Designing an antibody Fv against a multi-ubiquitin domain-containing protein from Bacillota

Target sequence: MEQNFKKVYVGVELEVSPEGKVRPVSITYVDGITYEVDRVRQVTRAHATKVVGTGIRYSIVVKGKDTFLFEDEGKWFVEGHAEN

Starting Fv, numbered sequentially along each chain: VH: QVQLVQSGAEVKKPGSSVKVSCKASGYTFSYYEIHWVRQAPGQGLEWMGIILPLYGTPYYNQRFKGRVTITADESTSTAYMELSSLRSEDTAVYYCARLGGDGEEEYYWGQGTLVTVSS VL: DIVMTQTPLSLSVTPGQPASISCRSSQSLVGLNGISLLHWYLQKPGQSPQLLIYKVSNRASGVPDRFSGSGSGTDFTLKISRVEAEDVGVYYCMQSLGDTVTFGQGTKLEIK

Here is the predicted structure of the unmutated complex.
Amino acid sequence: MEQNFKKVYVGVELEVSPEGKVRPVSITYVDGITYEVDRVRQVTRAHATKVVGTGIRYSIVVKGKDTFLFEDEGKWFVEGHAEN
Amino acid sequence: QVQLVQSGAEVKKPGSSVKVSCKASGYTFSYYEIHWVRQAPGQGLEWMGIILPLYGTPYYNQRFKGRVTITADESTSTAYMELSSLRSEDTAVYYCARLGGDGEEEYYWGQGTLVTVSS
Amino acid sequence: DIVMTQTPLSLSVTPGQPASISCRSSQSLVGLNGISLLHWYLQKPGQSPQLLIYKVSNRASGVPDRFSGSGSGTDFTLKISRVEAEDVGVYYCMQSLGDTVTFGQGTKLEIK
């Protein structure tokens, strides 16, 4: 049985419009390294919300590669590396 | 339950423009990218562009840049594609489609809108 | 742009016989999580395209198990173990890596 996912909590710089729309702009890991979010493709309540019904998944592009950014009750995380 | 319903067929003259609508229902319109794809008679599928309605920023296939405008109206849950400076080669069925980010398991296509460009 | 090349461009198959369609990309389709972002669509005559396979090998809802996908990186295959009359149409591979989407040219499947 293999586990491909763990929560890696990150800092996030957000833009919030006058209409209250939230856009993640950058992600900062605990080591202090910040990555720009180049694009948001999709905002869904899909995978992370199976555990918590209010969670949001952002399908984003970081350094030209697709990844997921999750928000749940004010905490932000990415999927961590699974150890093989 | 998810539906994408497009506007009806159109006949246009060369040099004019067309605006096709795509009304979404059964899901949160703002949170999912809408793609536009066309298909000329007897030809394959050609991707035109995309928009995430939440942010309103479209991205285009470079072949169409300058002629295509994609917009979304969150209040009516409707996406639009406008193609200007029409040519006979633009005669096609135009589809709107909902596609997931990196290969989501559920996809939905509109019924298609035939646009005929003839003199 | 990532160029998607399908072979063959048409197939005539006796009902009950297998069919195989190849799709090659001009560059790797591997995303951040190691999964190739390659999908297969079927467009039946007079219909909108329908998803068959997503992310190489996952069957979409309602797709019979006689359809299977395989491959990685740049080289992908769709197989139909036993072709049925309802399988007639045009099959497209599609890539969704990065900023753009591209389709293969299509493979027309006909019944002999």

Every structure and every change in binding described here comes from computation, not from measurement.

Mutant 1. Problem: The starting Fv has no reliable modelled pose, so its contacts are unknown. What happens with the swaps VH Y31->W in CDR-H1 and VH Y59->G in CDR-H2? Solution: Predicted binding is about the same. Enlarging one ring and removing another leaves the pose unsettled, and the starting Fv remains the parent sequence.

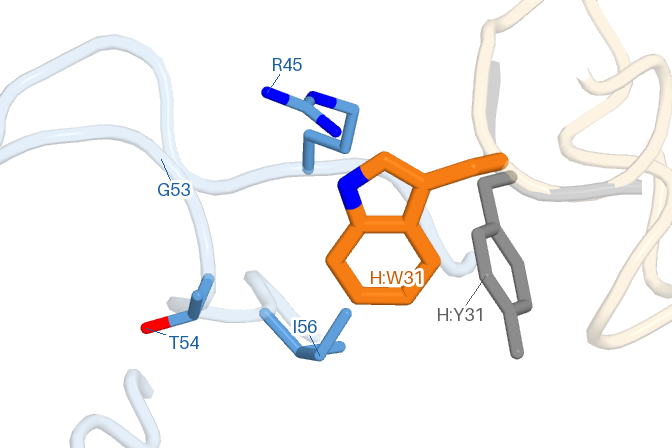
VH Y31->W near target R45, T54 and I56, with the parent overlaid on the mutant's pose (old side chain gray, new orange, target blue). Throughout, dashed lines are the polar contacts of just the one model drawn; a bond that most other predictions lack is treated as absent in the text.

Mutant 2. Problem: VH L54->R adds a positive charge to CDR-H2, while VH Y55->I trades a ring for a branched side chain. How does the pair fare? Solution: It is expected to hurt binding and is dropped. Neither version has a dependable pose to show why.

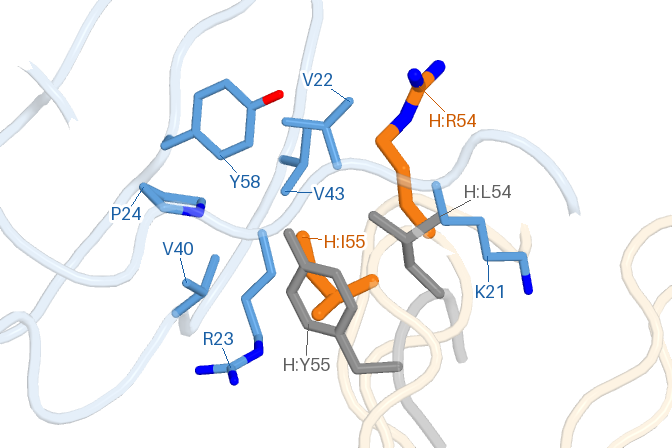
VH L54->R and Y55->I beside target K21, V22, R23 and V40.

Mutant 3. Problem: What does VL L32->D do by replacing a hydrophobic CDR-L1 residue with an acid? Solution: The prediction is essentially level, and the placement is still uncertain. The parent sequence stays.

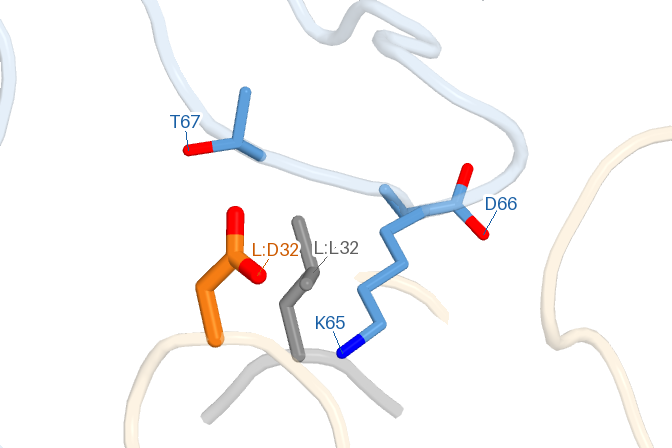
VL L32->D beside target K65, D66 and T67.

Mutant 4. Problem: How does an acid fare in CDR-H2, through VH Y55->D alone? Solution: It is disfavored by the calculation. Tyrosine seems to offer something that aspartate lacks, though no trustworthy contacts say what.

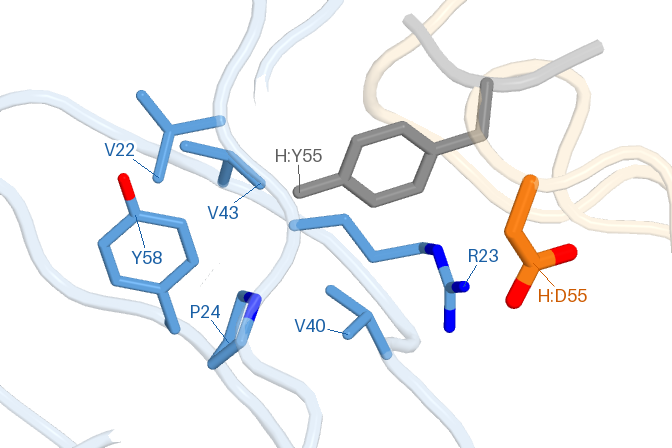
VH Y55->D among target V22, R23, P24 and V40.

Mutant 5. Problem: What if two CDR-H2 tyrosines become positively charged, through VH Y55->R and VH Y59->R? Solution: This mutant comes out behind in the prediction. Its pose is unresolved, and the effects of the two swaps cannot be separated.

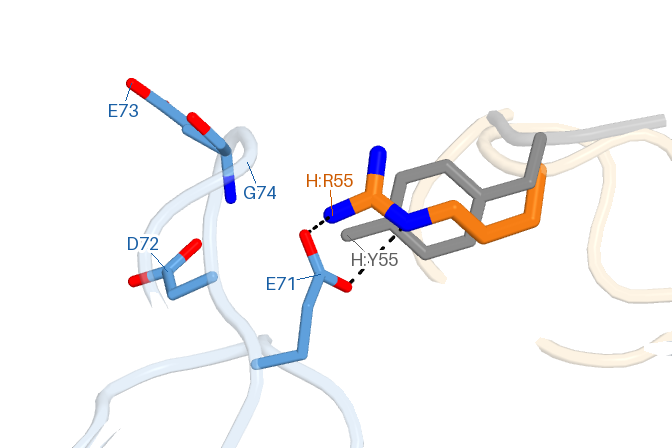
VH Y55->R near target E71, D72 and E73, with the parent overlaid on the mutant's pose.

Mutant 6. Problem: In CDR-L3, VL L97->N makes one position polar, and VL D99->L makes another hydrophobic. What follows? Solution: The pair is predicted to improve binding greatly and gives the new parent sequence, which has a credible pose. VL L99 rests against target V61 and has a backbone hydrogen bond with target R39, while VL N97 only grazes target R41 and D66. Leucine plausibly suits this spot by covering a valine and removing a negative charge near target D38, although either swap may contribute.

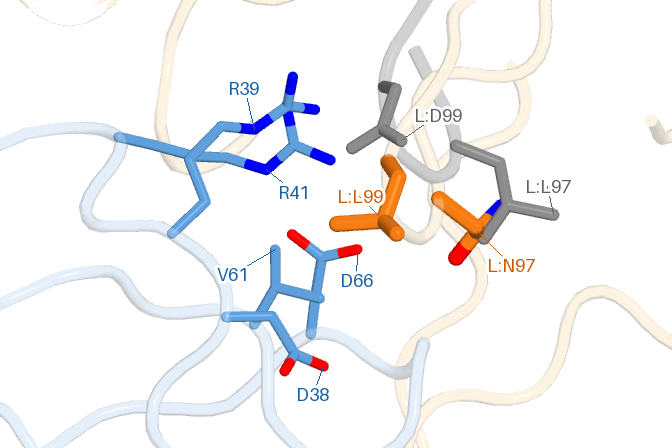
VL L97->N and D99->L with target D38, R39, R41, V61 and D66.

Mutant 7. Problem: VL L32 lies against target V62 and K65 and pairs backbone to backbone with target D66, while VL L99 meets target R39 and V61. What do VL L32->S and VL L99->D do together? Solution: They are predicted to impair binding, so both leucines stay. VL S32 retains only the contact with target K65. VL D99 keeps the backbone bond but leaves target V61 and sits near target D38. Lost hydrophobic contact and repulsion between the acids are both likely costs.

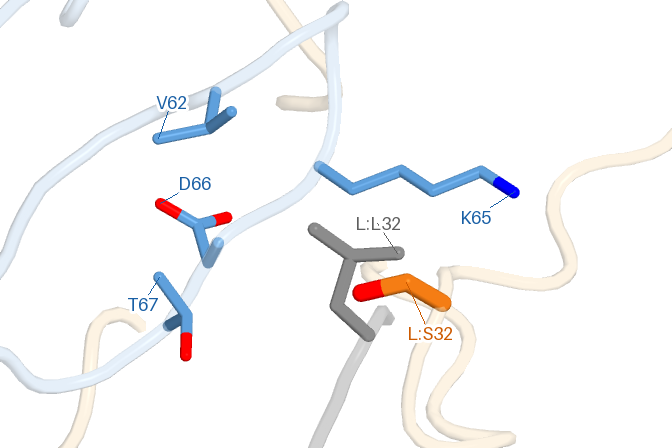
VL L32->S beside target V62, K65, D66 and T67.

Mutant 8. Problem: VH G101 in CDR-H3 has a backbone hydrogen bond with target Q42, and VL N33 in CDR-L1 brushes target K50, D66, T67 and F68. How do VH G101->Q and VL N33->H fare? Solution: The calculation favors them, and both enter the parent sequence. VH Q101 leans on target R41 and hydrogen-bonds to target S59, while VL H33 settles against target D66, T67 and F68. Elsewhere, VH D102 gains a hydrogen bond to target S59, and VL L32 loses touch with target V62. The larger side chains probably fill the interface better, but neither can be credited alone.

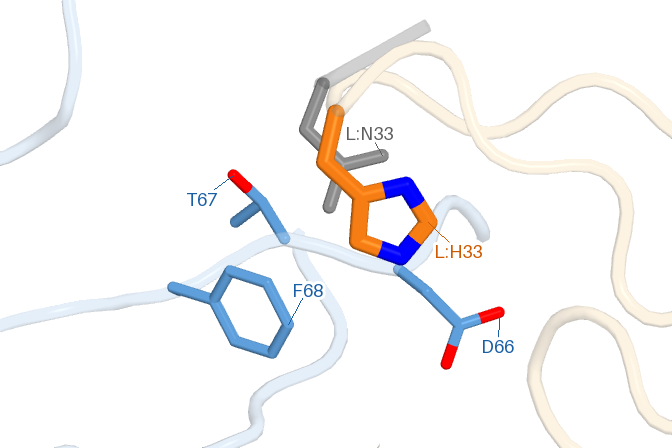
VL N33->H beside target D66, T67 and F68.

Mutant 9. Problem: VH L54 lies against target K21 and has a backbone hydrogen bond with it. What comes of switching to its isomer, VH L54->I? Solution: The swap is expected to hurt binding, and leucine stays. Isoleucine makes the same contacts, so they do not explain the difference.

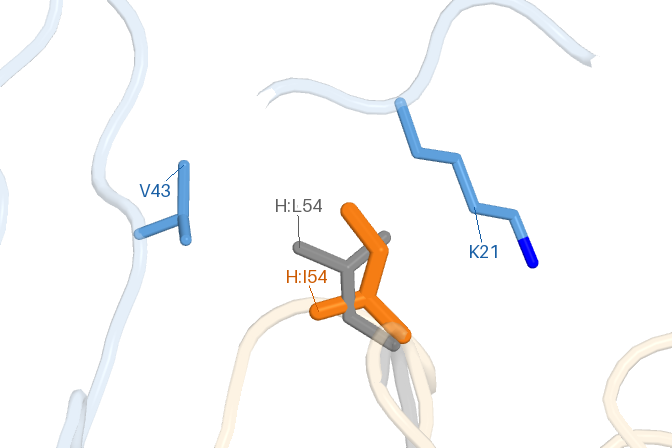
VH L54->I near target K21 and V43.

Mutant 10. Problem: VH Y55 nestles against target V22, R23 and V40 and hydrogen-bonds to the backbone of that V22. What if VH Y55->G accompanies VH L54->I, next to target K21? Solution: The mutant falls far behind in the prediction and no longer has a reliable pose. Since VH L54->I alone keeps its contacts, removing the tyrosine probably causes the extra damage.

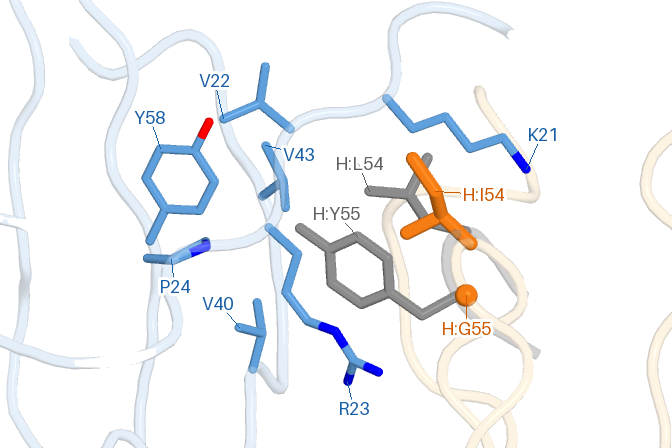
VH L54->I and Y55->G near target K21, V22, R23 and V40, with the mutant overlaid on the parent's pose.

Mutant 11. Problem: VL S96 in CDR-L3 has a backbone hydrogen bond with target R41. What does the added methyl group of VL S96->T do? Solution: It is expected to help binding, and this mutant becomes the parent sequence. The bond with target R41 persists, while VH D102 loses its bond to target S59. These contacts do not account for the gain; perhaps the branched threonine steadies the loop.

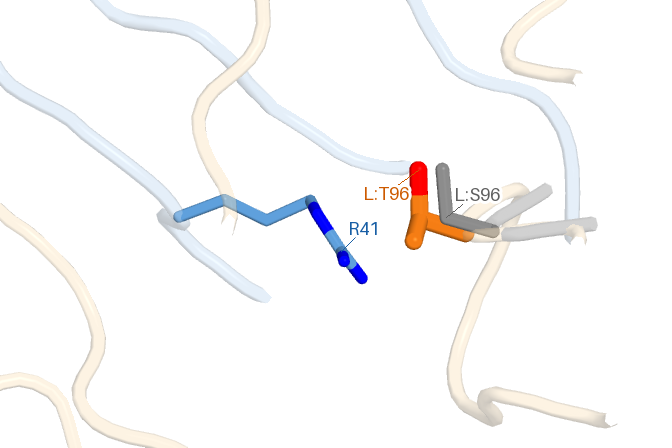
VL S96->T beside target R41.

Mutant 12. Problem: VH D102 in CDR-H3 hydrogen-bonds to target Q42 and forms a salt bridge with target R57. What happens when VH D102->E lengthens it by one carbon? Solution: The calculation disfavors the swap, so aspartate stays. VH E102 gives up both interactions and lies against target F68. Also lost are the hydrogen bond from VH Y31 to target R45 and the contacts of VL L32 and H33 with target D66. The longer acid apparently fits the site poorly and shifts the wider interface.

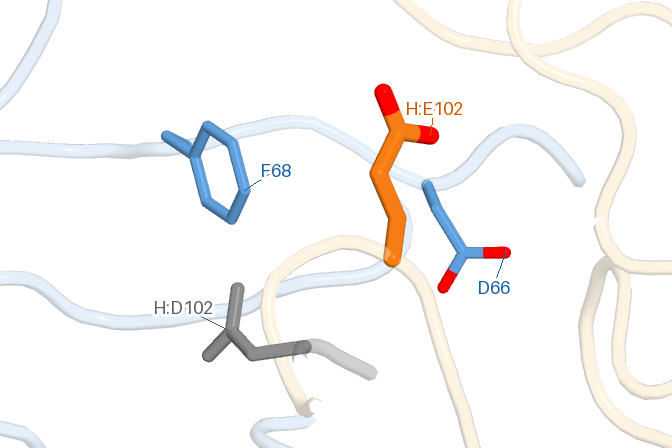
VH D102->E near target D66 and F68, with the parent overlaid on the mutant's pose.

Mutant 13. Problem: VH Q101 now rests on target Q42 and S59, and VL L99 on target R39 and V61. What results from VH Q101->P with VL L99->D? Solution: The pair is predicted to impair binding severely and is discarded. VH P101 scarcely reaches target R41, and VL D99 sits near the like charge of target D38. VH Y59 and VL G98 gain contacts with target R39, but hydrogen bonds disappear between VH Y31 and target R45, VH T57 and target R39, and VL L32 and target D66. Proline may distort CDR-H3 while the acids repel, though their shares are unknown.

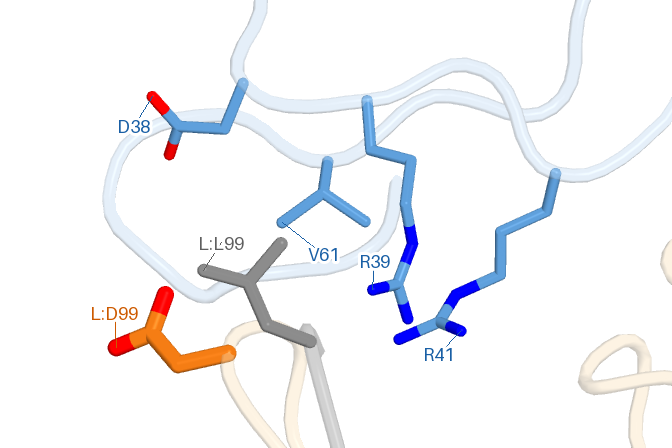
VL L99->D among target D38, R39, R41 and V61.

Mutant 14. Problem: VH L54 touches the positively charged target K21. How does VH L54->E fare? Solution: It is strongly disfavored by the calculation, and the pose becomes uncertain. A nearby lysine does not guarantee a useful salt bridge. Since isoleucine also falls short, leucine's shape probably matters as well as its hydrophobicity.

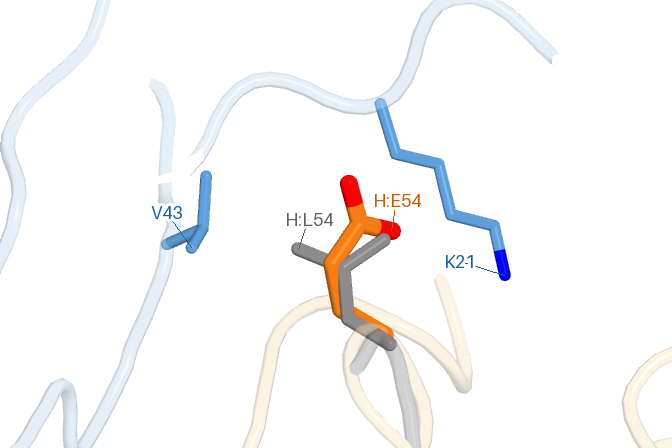
VH L54->E near target K21 and V43.

Mutant 15. Problem: VH Y55 contacts target V22, R23 and V40. What does VH Y55->L do by putting an aliphatic side chain there? Solution: It is expected to hurt binding badly, and no dependable pose remains. Leucine lacks both the flat ring and the hydroxyl that can bond to the target backbone, and either loss could be responsible.

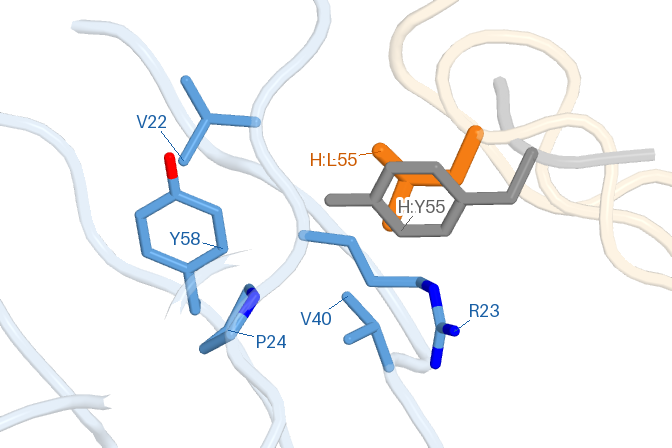
VH Y55->L among target V22, R23, P24, V40 and Y58.

The best design is mutant 11, which carries VH G101->Q and VL N33->H, S96->T, L97->N and D99->L. It comes out far ahead of the start in the prediction, with moderate confidence in its modelled interface.

Final sequence: VH: QVQLVQSGAEVKKPGSSVKVSCKASGYTFSYYEIHWVRQAPGQGLEWMGIILPLYGTPYYNQRFKGRVTITADESTSTAYMELSSLRSEDTAVYYCARLGQDGEEEYYWGQGTLVTVSS VL: DIVMTQTPLSLSVTPGQPASISCRSSQSLVGLHGISLLHWYLQKPGQSPQLLIYKVSNRASGVPDRFSGSGSGTDFTLKISRVEAEDVGVYYCMQTNGLTVTFGQGTKLEIK

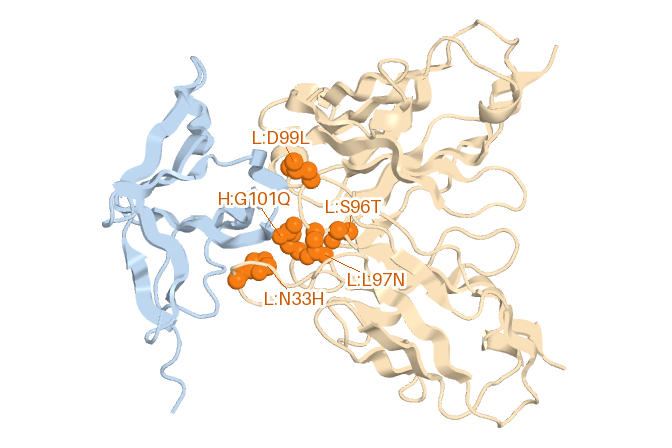
The final complex, with the target pale blue, the Fv pale orange and the side chains that differ from the start as orange spheres.

The predictions favor a binder that meets this target's basic strands with well-placed acids. In the model, VH E33 pairs with target R39 and R41, framework VH E74 with target K21, and VH D102 with target R57, where aspartate is preferred to glutamate. Backbone pairing adds to this, joining VH Y31 to target V43, VH E33 to target R41 and VL L32 to target D66.

Around these contacts, the calculation favors tyrosine at VH 55 against target V22, R23 and V40, leucine at VH 54 against target K21, and threonine at VL 96. With support only from paired swaps, it also favors leucine at VL 99 over target V61, histidine at VL 33 against target D66 to F68, and glutamine at VH 101 by target Q42 and S59. It argues against replacing VH L54 or Y55 or lengthening VH D102 and, less directly, against proline at VH 101 or an acid at VL 99 beside target D38.